# Designing a minibinder for an archaeal LSM protein

The target is an LSM domain-containing protein from Euryarchaeota.

Target sequence: MPAKRKYWDEFERNLGKLVEVHTFDGKVYRGFLSSYEEKHGNIYLERVKEKREIDGEERFEVVEGVGIAFRGHNVTRIIFLER

Starting binder: SNAKGVKMGMLYLDDKGTVSVLVRDGDDRYLFEWDKDGNLTVYDMNKKKKVDKNYDIRVLELKPDSVIVRMPSGKIFLGVYDKKSDAVIVFLLN

Computed backbone of the complex, before any changes:
Amino acid sequence: MPAKRKYWDEFERNLGKLVEVHTFDGKVYRGFLSSYEEKHGNIYLERVKEKREIDGEERFEVVEGVGIAFRGHNVTRIIFLER
Amino acid sequence: SNAKGVKMGMLYLDDKGTVSVLVRDGDDRYLFEWDKDGNLTVYDMNKKKKVDKNYDIRVLELKPDSVIVRMPSGKIFLGVYDKKSDAVIVFLLN
């Protein structure tokens, strides 16, 4: 399936790079794309920060833990921030 | 334990009734997959195959919203389901 292969090829090209992930609840995360898998669409980010509004400013704040595993169905948008 | 009977009711089920968590340990990538009955299957995502008994992977603790596993490397990971983000936050315990 050419279109689906092109989609995951972009993930492969961006391993180890900074990405932005949006989830269905409207949260926004940035982290380094450490792994992905096509079976369920899981995405694993490391060194993750969550976008928060602090004193009227948007800031990305460190999330504890070594990484976050996102479920594919919960991801509404992914932005590859490095080229 | 439930692979031995504890239902995984806190993690999101996909449309096929499974719960899955992707974890990286160094260069290794593992997909943990629980079915609706709580049976665990683990996939080595680099080799694209189910792990077998030669992979020294141990589930040390299974709770409704968390799991502790020991990887073949000896690292112990804690996965905690965060309902707010509908994601699993992964901690390294050792």

All structures and binding changes described here are computed predictions, not measurements.

## The binder's first strand

Q: What does Asp14Pro do in strand 1 of the binder?

A: The modelled interface deteriorates, so the starting sequence remains the working design. Neither version docks reliably, leaving no contacts to compare. Proline lacks a backbone NH and may disturb the strand.

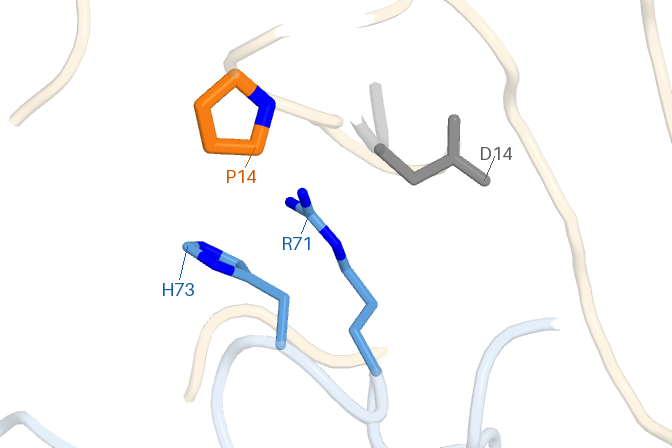
Asp14Pro near target Arg71 and His73, with the old binder overlaid on the new pose (old side chain gray, new one orange, target residues blue). Only one of the repeated predictions is pictured each time, with dashes for its possible hydrogen bonds; only those that persist from model to model count as bonds in the text.

Q: What about Met8Leu, earlier in that strand?

A: Predicted binding is about the same, and Met8 stays. One hydrophobic side chain replaces another, and the binder's placement remains uncertain.

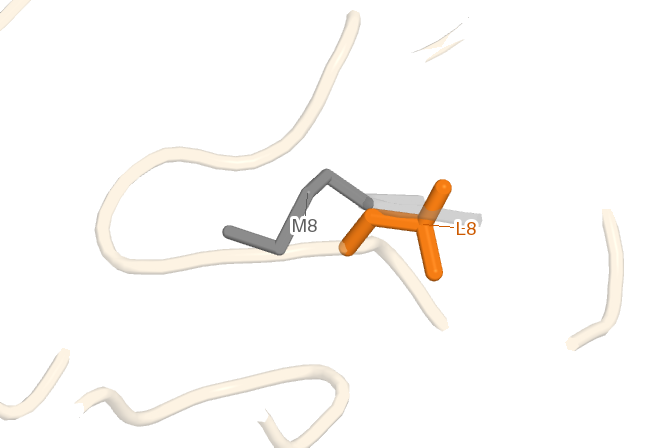
Met8Leu, with no target residue close enough to draw.

Q: How does Leu13Pro fare in strand 1?

A: The modelled interface is essentially unchanged, so Leu13 stays. This variant does settle on the target, but its proline only grazes target Arg71.

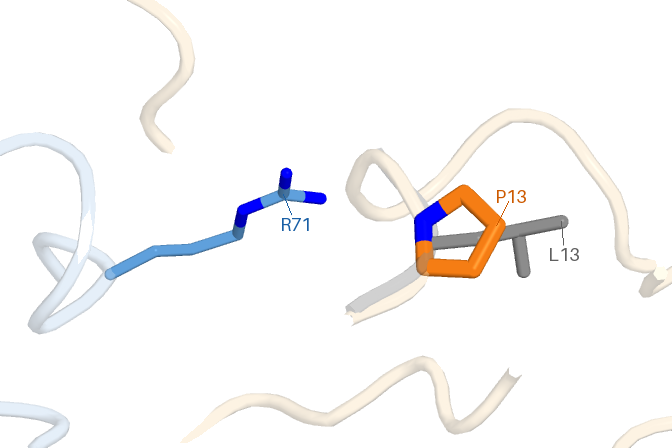
Leu13Pro beside target Arg71.

Q: What happens when Tyr12Phe removes a hydroxyl from strand 1?

A: Predicted binding holds level, and the replacement is dropped. Phe12 makes no consistent contact with the target, which may explain the lack of effect.

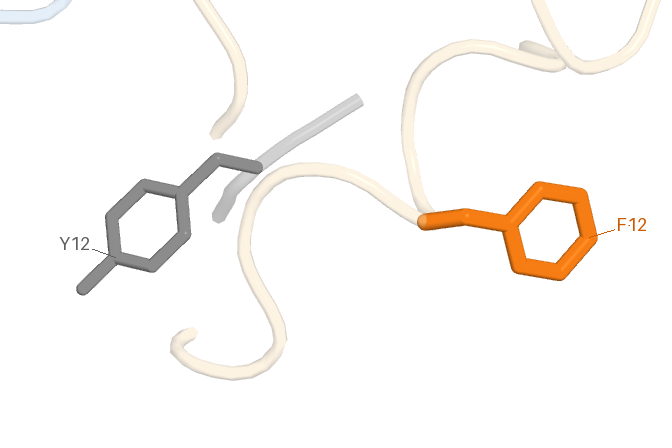
Tyr12Phe, with the old binder overlaid on the new pose and no target residue nearby.

## The second strand and the C-terminal strands

Q: What follows from Lys84Asp, a charge reversal in a binder loop?

A: The prediction hardly moves, and Lys84 stays. Neither version has a dependable placement, so no charged partner can be assigned.

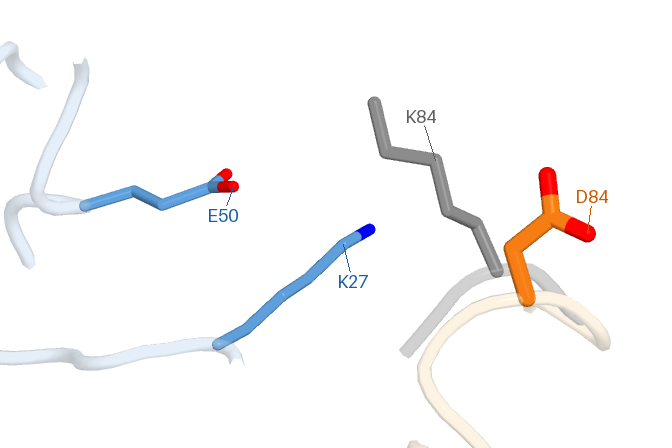
Lys84Asp with target Lys27 and Glu50.

Q: How does Leu22Lys in strand 2 compare?

A: It is predicted to bind worse and is discarded. Docking remains uncertain, so contacts offer no explanation, though a charge may suit this position less than a hydrophobic group.

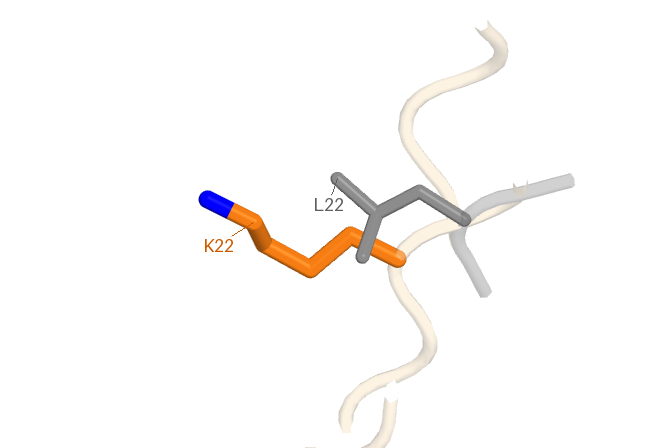
Leu22Lys, with the old binder overlaid on the new pose and no target residue in range.

Q: What does Tyr81Lys + Val88Leu + Val90His do across strands 8 and 9?

A: The modelled interface deteriorates, and none is kept. A ring gives way to a charge and two valines to larger side chains, but without reliable docking or separate tests the cause is unclear.

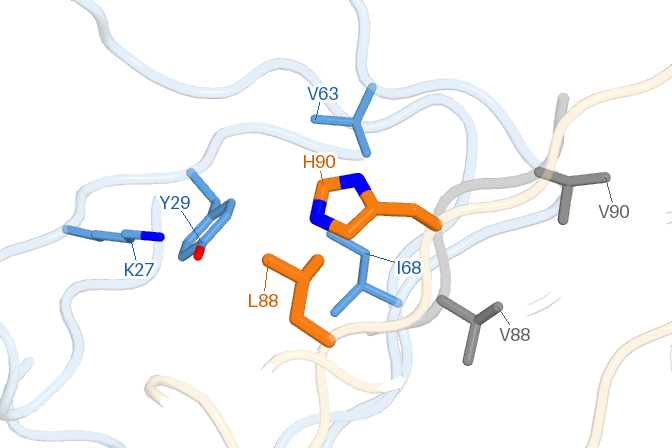
Val88Leu + Val90His near target Lys27, Tyr29, Val63 and Ile68, with the old binder overlaid on the new pose.

Q: And Val90Ile alone, in strand 9?

A: Predicted binding is much as before, so Val90 stays. The variant takes a defined position, with Ile90 against target Tyr44, Val66 and Gly67 and pairing backbones with the last two. Those contacts bring no evident gain.

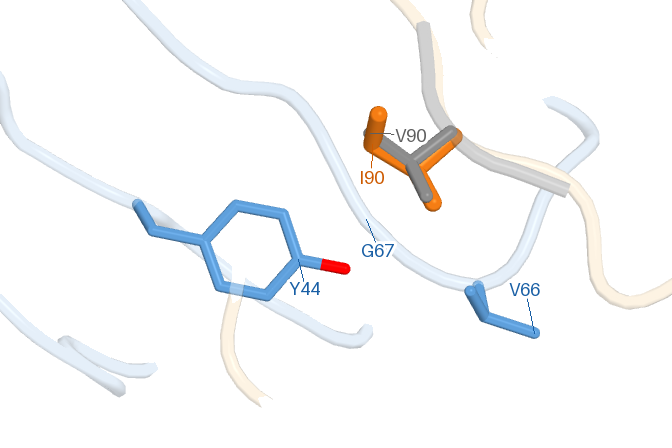
Val90Ile with target Tyr44, Val66 and Gly67.

## Around target Glu37 to Asn42

Q: What comes of Tyr12Leu + Tyr43Phe + Met45Leu, in strand 1, strand 4 and a loop?

A: The modelled interface improves, and all three enter the working design. The binder now has a defined placement: Leu45 rests against target Glu37, while Phe43 and Leu12 brush target Lys39 and Arg71, respectively. Less polar side chains may suit the carbon stems of these charged residues, but no single replacement can be credited.

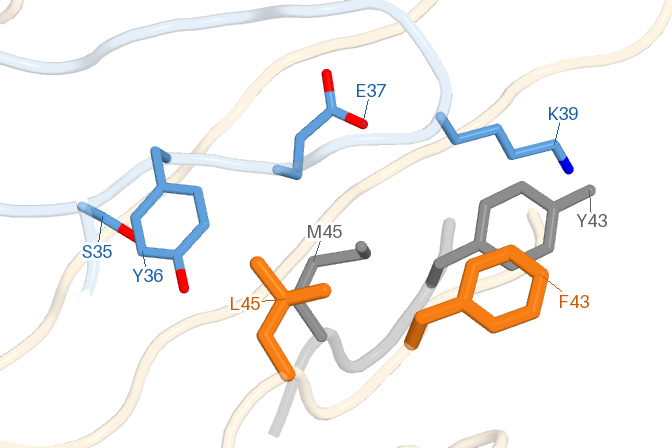
Tyr43Phe + Met45Leu with target Ser35, Tyr36, Glu37 and Lys39.

Q: What is the effect of Ser20Tyr in strand 2?

A: The variant is predicted to bind far better and becomes the working design. Ser20 lies against target His40 and hydrogen-bonds to target Asn42. Tyrosine keeps only the His40 contact, perhaps covering it more broadly with its ring.

Elsewhere, binder Arg29 gains a salt bridge to target Glu38 and binder Phe43 settles against target Lys39, while binder Arg24 loses a hydrogen bond to the target's Ser34 backbone. This rearrangement may contribute to the gain.

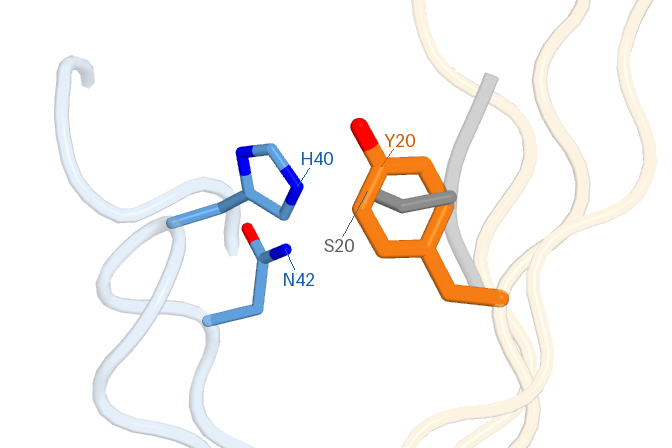
Ser20Tyr with target His40 and Asn42.

Q: How does Leu13Ile + Asp15Ser + Tyr20Ser fare, spanning strand 1, a loop and strand 2?

A: The modelled interface deteriorates sharply, and the set is rejected. Position 13 loses its backbone hydrogen bond to target Arg71, and position 15 its faint contact there. Ser20 regains its bond to target Asn42, and binder Leu22 meets target Asn42, Ile43 and Tyr44, but binder Met10 leaves Asn42 and Tyr44, and binder Leu12 leaves Asn42. Given the previous step, removing Tyr20 is the likeliest cause, though the others may contribute.

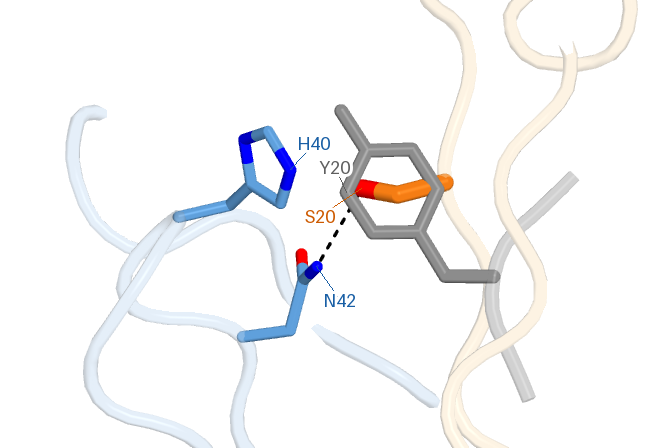
Tyr20Ser with target His40 and Asn42.

Q: What does Arg29Leu do in strand 3?

A: Predicted binding is far worse, so Arg29 stays. Leucine cannot form the salt bridge to target Glu38, and the binder no longer docks reliably. The charge pair probably helps set its position.

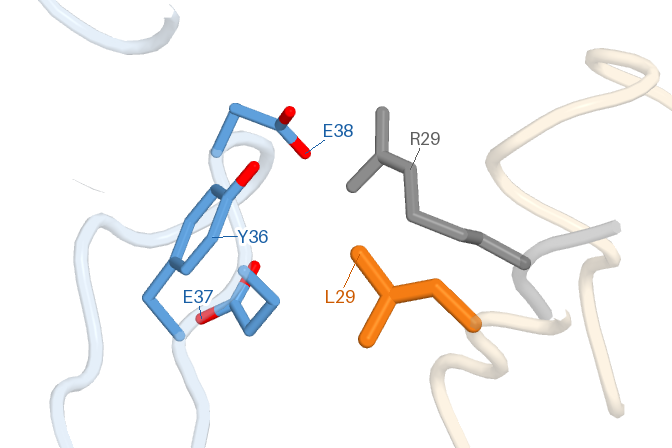
Arg29Leu overlaid on the earlier design's pose, with target Tyr36, Glu37 and Glu38.

## The first and last strands and the N-terminus

Q: What happens when Leu13Glu puts a charge in strand 1?

A: The modelled interface neither improves nor deteriorates, and Leu13 stays. Its backbone hydrogen bond to target Arg71 gives way to a glancing contact, with no salt bridge. That bond seems dispensable.

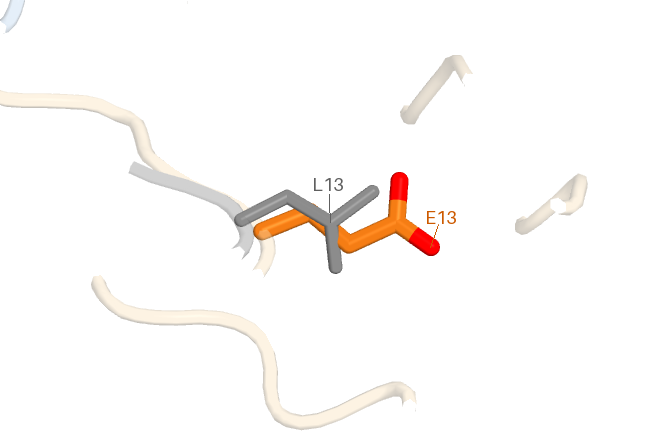
Leu13Glu, with no target residue close enough to draw.

Q: How does Ile89Arg in strand 9 compare?

A: It is predicted to bind better and joins the working design. Isoleucine touches target Glu64, whereas arginine lies against target Val63 and Ile68. No salt bridge appears, so its long carbon stem may be what helps. Binder Met10 also gains contact with target Tyr36 and Ile43, and binder Asp14 with target Arg71.

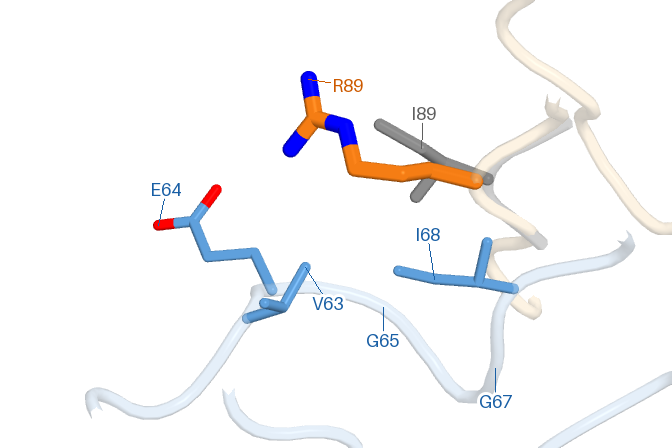
Ile89Arg with target Val63, Glu64, Gly65, Gly67 and Ile68.

Q: What about Met10Phe in strand 1?

A: The modelled interface deteriorates greatly, so Met10 stays. Methionine nestles among target Tyr36, Asn42, Ile43, Tyr44 and Ala69, while phenylalanine loses Tyr36 and Ile43. The rigid ring seems to shift the binder: its Arg29 switches salt bridges from target Glu38 to Glu12, and its Gly9 loses a backbone hydrogen bond to target Ser35. Target Arg71 loses binder Asp14 but regains its bond to the binder's Leu13 backbone.

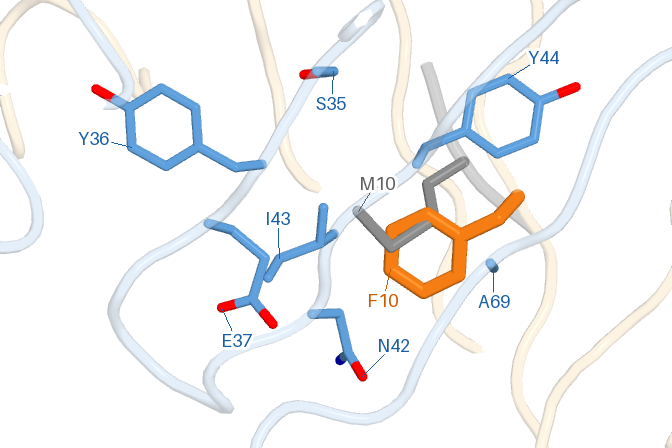
Met10Phe among target Tyr36, Asn42, Ile43, Tyr44 and Ala69.

Q: What does Asn2Ser do in the binder's N-terminal loop?

A: Predicted binding is effectively unaltered, and Asn2 stays. Neither side chain engages the target consistently, which is probably why.

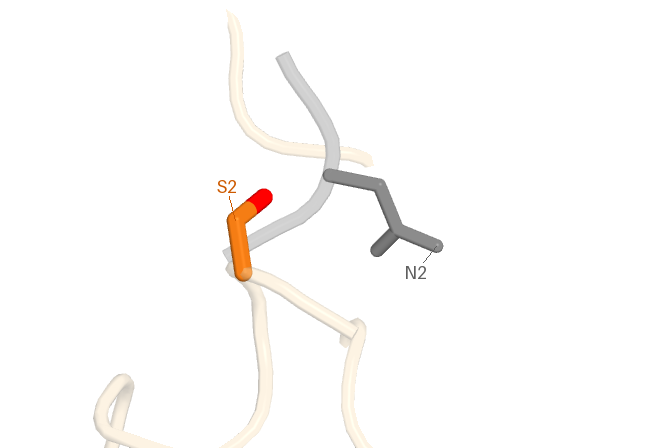
Asn2Ser, with the old binder overlaid on the new pose and no target residue nearby.

## The whole interface

The best design carries Tyr12Leu + Ser20Tyr + Tyr43Phe + Met45Leu + Ile89Arg. It docks with confidence and is predicted to bind far better than the start.

Final binder: SNAKGVKMGMLLLDDKGTVYVLVRDGDDRYLFEWDKDGNLTVFDLNKKKKVDKNYDIRVLELKPDSVIVRMPSGKIFLGVYDKKSDAVRVFLLN

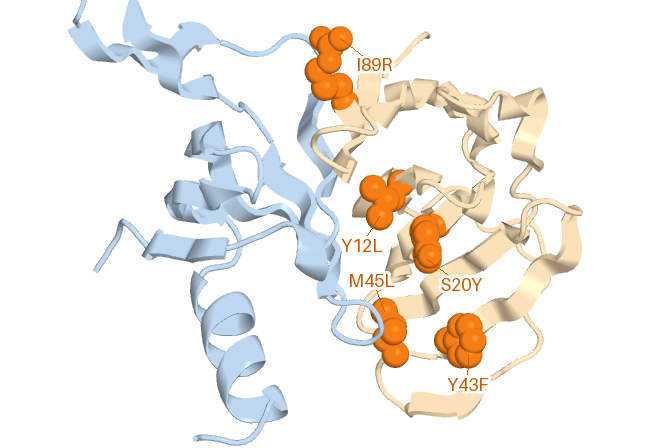
The final complex, with the target pale blue, the binder pale orange and side chains that differ from the start as orange spheres.

The predictions favor a binder that pairs a strand with the target. The binder's Val88 backbone bonds to that of target Ala69, and its Val90 backbone to those of target Val66 and Gly67. Between these valines, a long arginine at 89 is preferred to isoleucine. Nearby, binder Leu12 rests against target Asn42, Ala69 and Arg71, and binder Asp14 forms a salt bridge with Arg71.

The strongest modelled preferences are for flexible methionine at binder position 10, reaching between target Tyr36 and Tyr44; aromatic tyrosine at 20, against target His40; and positively charged arginine at 29, opposite target Glu38. Hydrophobic Leu12, Phe43 and Leu45 are supported only as a group.

The predictions argue against phenylalanine at 10, serine at 20 and leucine at 29. On the evidence of the uncertainly docked starting design alone, they also disfavor proline at 14, lysine at 22 and the combination Tyr81Lys + Val88Leu + Val90His.